# A nanobody against a Streptomyces AfsR/SARP regulator

The target is an AfsR/SARP family transcriptional regulator from an unclassified Streptomyces, possibly a single domain of it.

Target sequence: MEHEESLRFEILGPLRATLGPSELDLGFPQQRALLALLLVRAGRPVPAGEIVAVLSSEGAAPSAMNVVRRYVGSLRRLLEPGLPPRAPGRRLSRGADGYRLEAAEDEVDSAQIQGSDQAGQA

Starting nanobody, numbered sequentially along the chain: QVQLQESGGGLVQAGGSLRLSCAASGTIGSIADAGWYRQAPGKERELVAGIYDFGYTSYADSVKSRFTISRDNAKNTVYLQMNSLKPEDTAVYYCAAMLDDRTGVMYWGQGTQVTVSS

A model of the two together, with the target as the first chain:
Amino acid sequence: MEHEESLRFEILGPLRATLGPSELDLGFPQQRALLALLLVRAGRPVPAGEIVAVLSSEGAAPSAMNVVRRYVGSLRRLLEPGLPPRAPGRRLSRGADGYRLEAAEDEVDSAQIQGSDQAGQA
Amino acid sequence: QVQLQESGGGLVQAGGSLRLSCAASGTIGSIADAGWYRQAPGKERELVAGIYDFGYTSYADSVKSRFTISRDNAKNTVYLQMNSLKPEDTAVYYCAAMLDDRTGVMYWGQGTQVTVSS
């Protein structure tokens, strides 16, 4: 089993992701928008229709599911380098209720701020 | 063995124009999303222009109104028209594209040098 690099996301300012010491190139604007949506919903499914709505925020998207699949595939490979084409990986899964990104609270900067600022179990 | 082939780079004086081309070969799939990145010596690679589904485009602020990205689907080719070139546009320009095959694989060209002399 290879050494696993830590994955970390920052969503409170400009969207950033790092894998170990390296900052990831988040690519095209629609990929960045998809990643942001999945991170806001981390651990919960996002229906494909909702993803289409986010990706088409700059205009109409009359044939959307191929776009969704393309950017989901791109994100899978970005977050898990070396993942074979069409392999689902461990981070970004598809279920009956949509797509889900697995990100722990300590991997996303918003969870740390909630622990310090807001009423909650933090 | 998908290949992206850039052409159209070269040496040009400030104020001049160049048109870069990026043609996909080795595939039956069409280019879906594509963009032009550039990298100057000692700098990080940056996305300067992109073209996406439904004709939407994006541009870096530094090139807005001077650069235009377009594509010809029949030729499976993406273009970058660069007008009013400045010395700071000097860089290696790379084409990057995803194909309409739903894999999300990003393919990259080998780069073409653009040099703008003052």

Nothing here is measured: the structures are computed, and each change in binding reflects how a structure prediction model rates that variant's interface.

## The CDR3 loop

The first design swaps in Thr103Pro, and predicted affinity falls. The binder's threonine lies against target Arg86, whereas proline makes a backbone hydrogen bond to target Arg77. Meanwhile binder Met98 leaves target Tyr71, and binder Arg102 leaves target Arg69. Proline restricts the backbone, so it may bend CDR3 at its neighbours' expense. The starting sequence remains the incumbent, the best design so far.

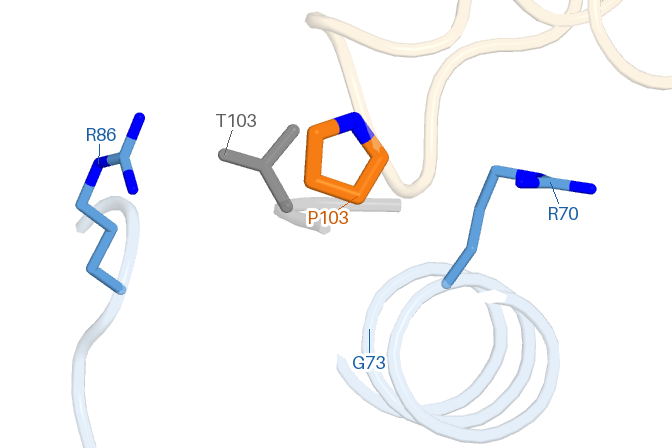
Thr103Pro near target Arg70, Gly73 and Arg86, with the old side chain gray, the new one orange and the target's residues blue. These views use one predicted model apiece and draw its polar contacts as dashes; the discussion ignores those that don't recur across predictions.

With Asp101Glu + Gly104Leu, predicted affinity falls sharply. In the incumbent, Asp101 only grazes target Arg86, and Gly104 skims the target helix at Arg70, Gly73, Ser74 and Arg77. The variant has no reliable placement. A leucine may not fit so near the helix, though the two swaps cannot be separated.

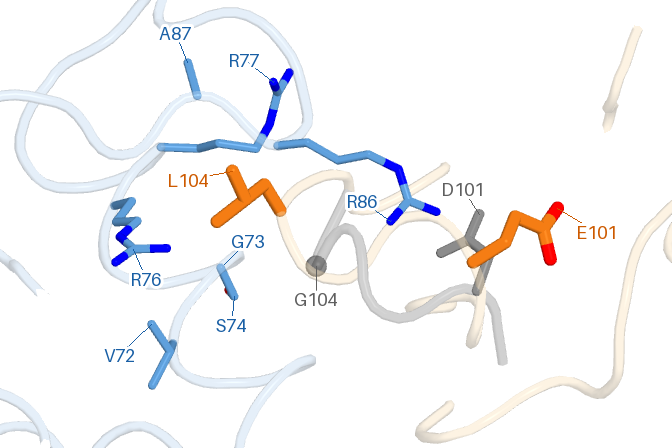
Gly104Leu + Asp101Glu laid onto the incumbent's pose, near target Gly73, Ser74, Arg77 and Arg86.

## CDR2 and CDR3 along the target's helices

Phe54Leu + Asp100Arg raises predicted affinity and becomes the incumbent. In CDR2, Phe54 touches target Ala61, while leucine settles against target Ala64 and Val67, a natural match for an aliphatic side chain. In CDR3, Asp100 brushes target Asn66 and Arg70, and its replacement puts a positive charge near that arginine, which hardly explains a gain.

The surrounding contacts also rearrange. Binder Ala96 and Met98 reach target Phe28, and binder Thr103 meets target Ser74, while binder Leu47 leaves Phe28 and Met98 gives up target Arg70 and Tyr71. Neither swap can be credited alone.

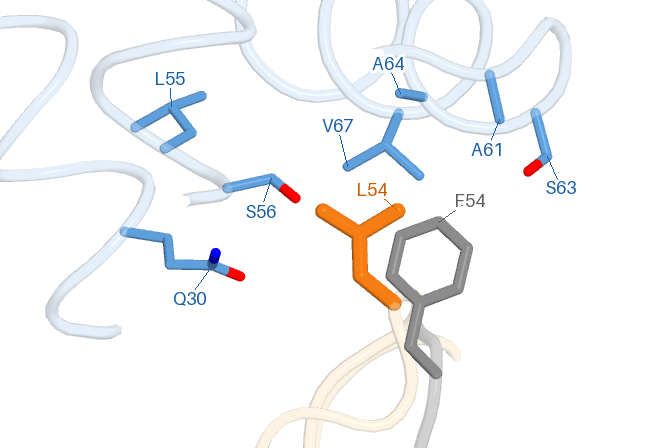
Phe54Leu among target Ala61, Ala64 and Val67.

Met106Tyr, further along CDR3, brings a large fall in predicted affinity. Tyrosine keeps methionine's contacts with target Gly27 and Phe28 and adds a hydrogen bond to target Gln31. However, binder Met98 loses Phe28, and binder Gly104 loses its backbone hydrogen bond to target Ser74. The rigid ring probably displaces parts of the loop that a flexible chain leaves seated.

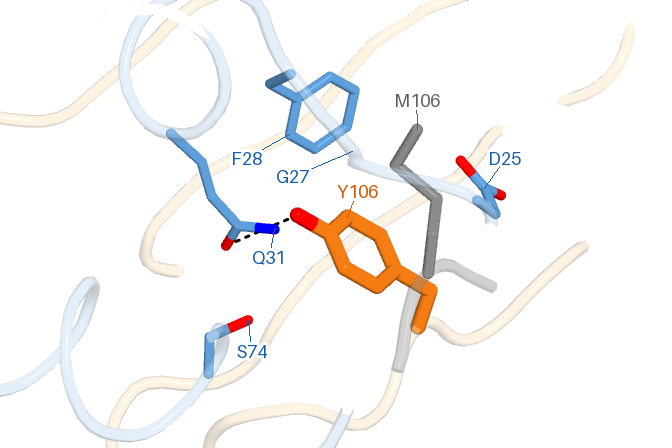
Met106Tyr beside target Gly27, Phe28 and Gln31.

Predicted affinity falls with Thr103Phe. Where threonine touches target Ser74, phenylalanine spreads across target Arg70, Tyr71 and Ser74 and makes a backbone hydrogen bond to Arg77. But binder Ala32 comes off Arg70, binder Asp33 loses its salt bridge to it, and Gly104's bond to Ser74 goes too. The ring seems to gain its surface by disrupting more useful interactions.

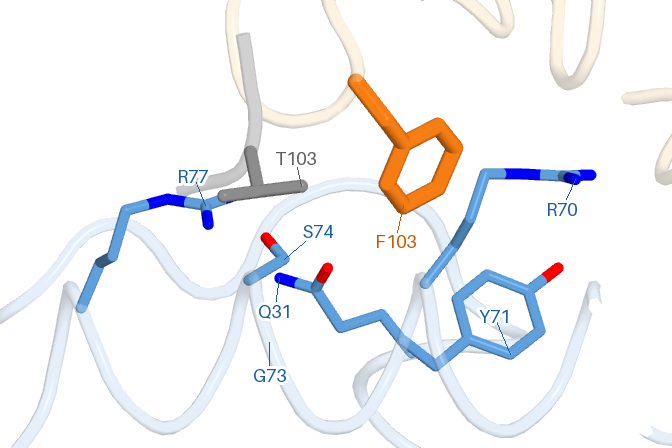
Thr103Phe with target Arg70, Tyr71, Ser74 and Arg77.

For Met106Val, predicted affinity falls steeply, and the model cannot settle on a binding mode. Methionine reaches the target loop at Gly27 and Phe28. Valine is also hydrophobic, but short and branched near the backbone. Taken with the tyrosine result, this suggests that the position needs both reach and flexibility.

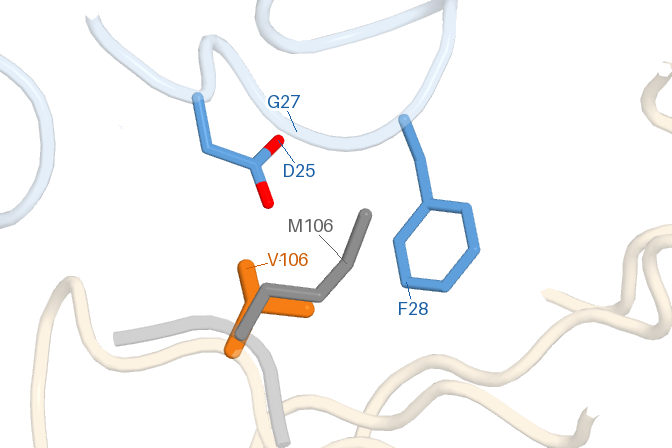
Met106Val laid onto the incumbent's pose, beside target Asp25, Gly27 and Phe28.

## CDR1 and CDR2 around target Arg70

Ala32Asp + Leu54Ile sends predicted affinity far down, with no dependable pose. In the incumbent, CDR1's Ala32 rests against target Arg70, and Leu54 against target Ala64 and Val67. An aspartate beside an arginine looks attractive, but binder Asp33 and Asp53 already pair with Arg70. More negative charge could crowd them, although the isoleucine may contribute too.

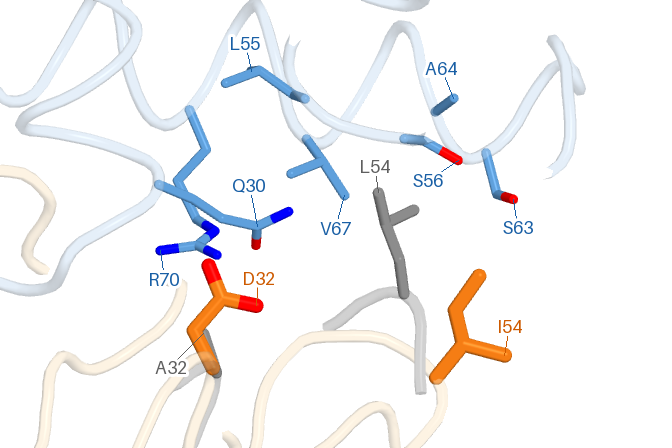
Leu54Ile + Ala32Asp laid onto the incumbent's pose, with target Ala64, Val67 and Arg70.

Under Ala34Trp + Asp53Tyr, predicted affinity again falls a long way, and the complex is too uncertain to read. Binder Ala34 is only just in contact with target Phe28, while Asp53 touches target Val67 and forms a salt bridge with Arg70. Tyrosine cannot supply that charge, and tryptophan adds considerable bulk, so either could be responsible.

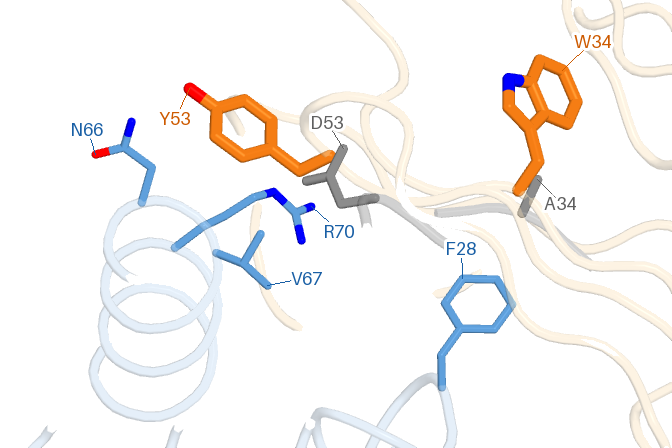
Asp53Tyr + Ala34Trp with target Phe28, Val67 and Arg70.

The single swap Asp33Ala produces a large fall in predicted affinity and leaves no convincing docking. This CDR1 aspartate lies against target Phe28 and Tyr71, forms a salt bridge with Arg70 and hydrogen bonds to Tyr71. Alanine can make neither polar interaction. Because nothing else changes, this is good evidence that the modelled interface depends on Asp33.

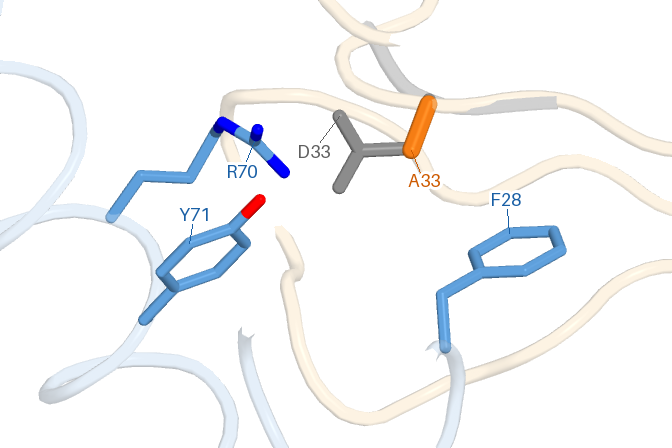
Asp33Ala laid onto the incumbent's pose, facing target Phe28, Arg70 and Tyr71.

## The Val67 patch and the Phe28 loop

Leu54Ile + Met106Lys leaves predicted affinity essentially unchanged, so the incumbent stays. Isoleucine retains target Ala64 and Val67, extends to target Leu55 and Ser56, and makes a backbone-to-backbone hydrogen bond with Ala61. Lysine gives up target Gly27 but keeps Phe28 and forms a salt bridge with Asp25.

Lysine shares methionine's long, flexible shape, which may be why it is accommodated, though one swap could be offsetting the other. Seeing Ile54 tolerated here also shifts suspicion toward Ala32Asp in the earlier pair.

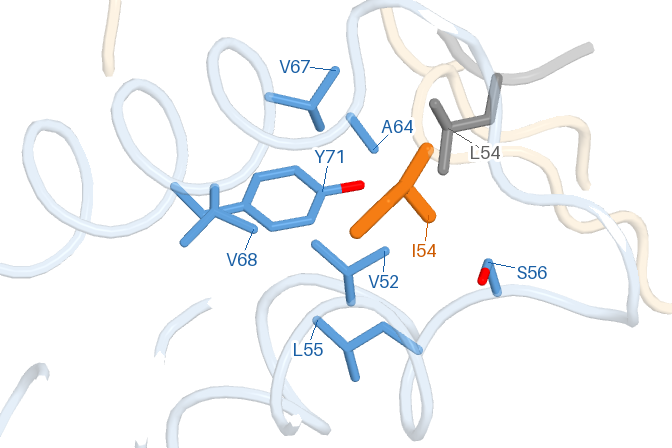
Leu54Ile among target Leu55, Ser56, Ala64 and Val67.

Predicted affinity falls heavily with Leu54Ser + Gly104Tyr. Serine trades leucine's hold on target Ala64 and Val67 for Ala61. Tyrosine lies against target Arg70 and Gly73, in place of glycine's backbone bond to Ser74.

The whole nanobody shifts. Its Tyr37 hydrogen bonds to the backbone of target Gly27, its Arg45 pairs with Asp25, and its Tyr56 touches Gly59. In exchange, binder Asp33, Tyr52 and Asp53 lose their packing against target Tyr71, Pro29 and Val67, respectively. Lost hydrophobic contact at 54 and added bulk at 104 are both plausible causes.

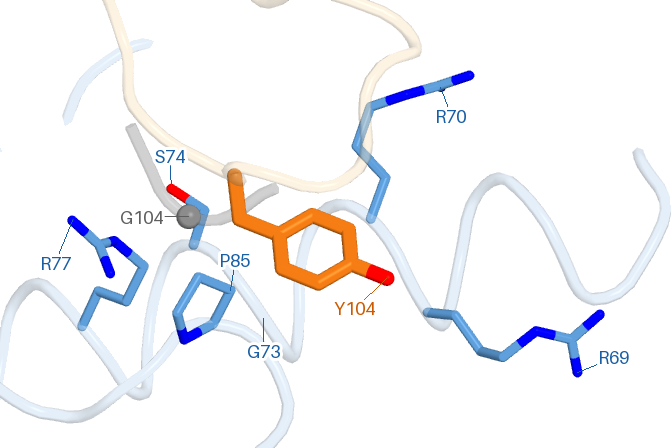
Gly104Tyr near target Arg70, Gly73 and Ser74, with the old binder laid onto the new pose.

The CDR2 pair Tyr52Asn + Leu54Phe lowers predicted affinity drastically, and no trustworthy arrangement emerges. Binder Tyr52 covers target Phe28, Pro29 and Gln30, a surface that a small, polar asparagine is unlikely to span. Position 54 returns from the leucine on target Ala64 and Val67 to the starting phenylalanine. Since the start does dock, losing Tyr52 is the likelier cause, though it is not tested alone.

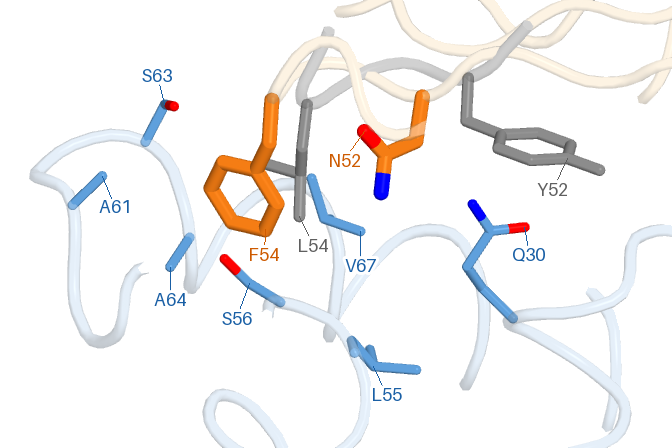
Leu54Phe + Tyr52Asn with target Gln30, Ala61, Ala64 and Val67.

## Side chains facing Arg70, Phe28 and Gly73

With Ala32Val, predicted affinity holds about level. Valine rests against target Arg70 just as alanine does, while binder Leu54 slips off target Ala64 and binder Arg100 moves away from Arg70. The modest extra bulk appears to fit without adding anything, and the incumbent keeps its alanine.

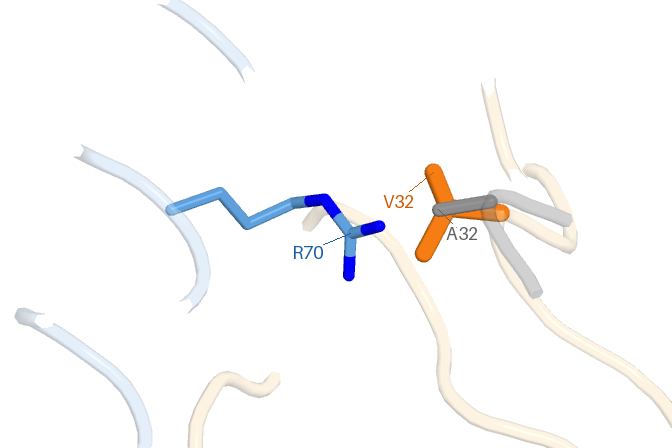
Ala32Val against target Arg70.

At the base of CDR3, Ala96Val makes predicted affinity fall. Both side chains touch target Phe28, but with valine present, the binder's framework residue Tyr37 loses its own contact with that ring. Several binder residues share Phe28, and enlarging this one probably edges a neighbour out.

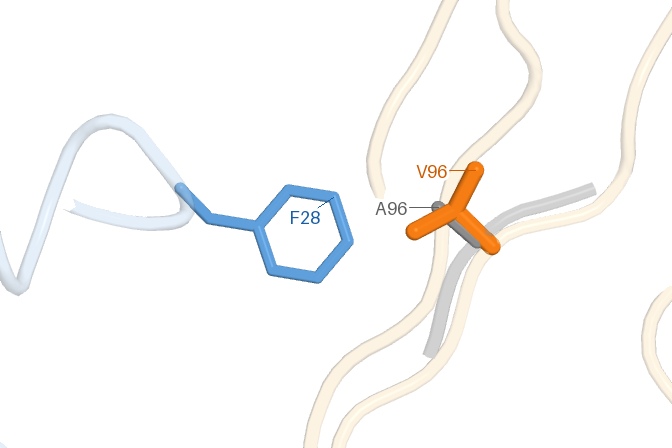
Ala96Val next to target Phe28.

Thr103Leu gives a rise in predicted affinity and becomes the incumbent. The binder's contact moves from target Ser74 to Gly73, apparently with no losses elsewhere. A glycine leaves an open patch on a helix, which a nonpolar side chain can cover. Leucine may do so without proline's backbone constraint or the disturbance that phenylalanine causes around target Arg70.

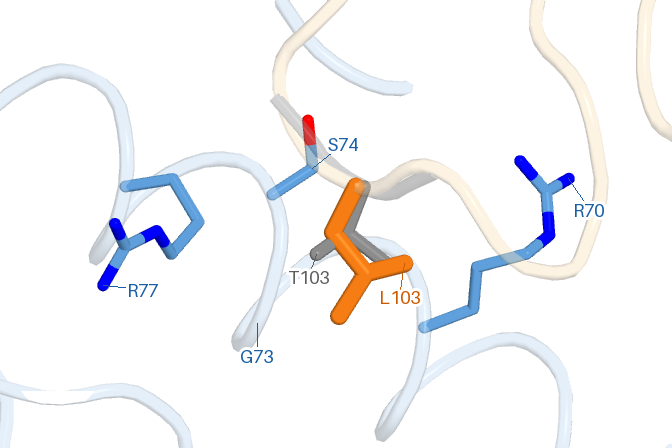
Thr103Leu along target Arg70, Gly73, Ser74 and Arg77.

Ala32Leu, made on this new incumbent, causes a large fall in predicted affinity. Leucine still touches target Arg70, but binder Met98 loses target Phe28. That change explains little of so big an effect. With valine tolerated, a size limit at position 32 is a reasonable inference.

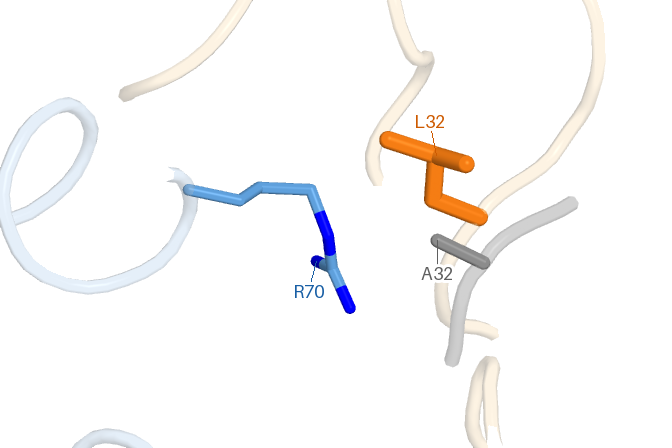
Ala32Leu against target Arg70.

## The complex as a whole

The best design carries Phe54Leu + Asp100Arg + Thr103Leu. Its predicted affinity is far above the starting nanobody's, although the modelled interface is only moderately certain.

Final sequence: QVQLQESGGGLVQAGGSLRLSCAASGTIGSIADAGWYRQAPGKERELVAGIYDLGYTSYADSVKSRFTISRDNAKNTVYLQMNSLKPEDTAVYYCAAMLRDRLGVMYWGQGTQVTVSS

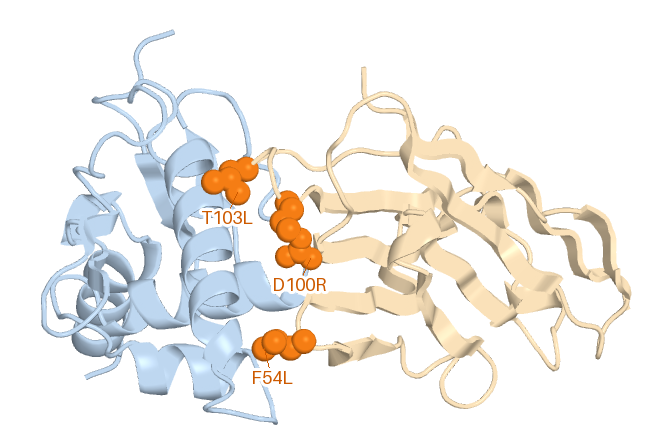
The final complex, with the target pale blue, the binder pale orange and the side chains that differ from the start as orange spheres.

## What this target wants

The predictions favor a binder that engages target Arg70 and Tyr71 with polar contacts while surrounding Phe28. Binder Asp33 has the clearest support, bonding to both Arg70 and Tyr71. Binder Asp53 also pairs with Arg70, and Tyr52 covers target Phe28 through Gln30, but both are changed only alongside other swaps. Binder Tyr37, Ala96, Met98 and Met106 complete the Phe28 cluster, where 96 does better as alanine than valine and 106 seems to need a long, flexible chain.

Along the helices, the favored side chains are aliphatic: leucine, or perhaps isoleucine, at binder 54 against target Ala64 and Val67, and leucine at 103 over target Gly73. Binder Gly104 keeps a backbone bond to target Ser74, and both designs that enlarge it fare badly, each with a second swap. Binder Arg100 is carried along without separate evidence of benefit.

The predictions argue against removing Asp33, growing position 32 beyond valine, placing proline or phenylalanine at 103, and putting tyrosine or valine at 106. Above all, they disfavor new contacts that come at the cost of existing ones around target Phe28, Arg70 and Ser74.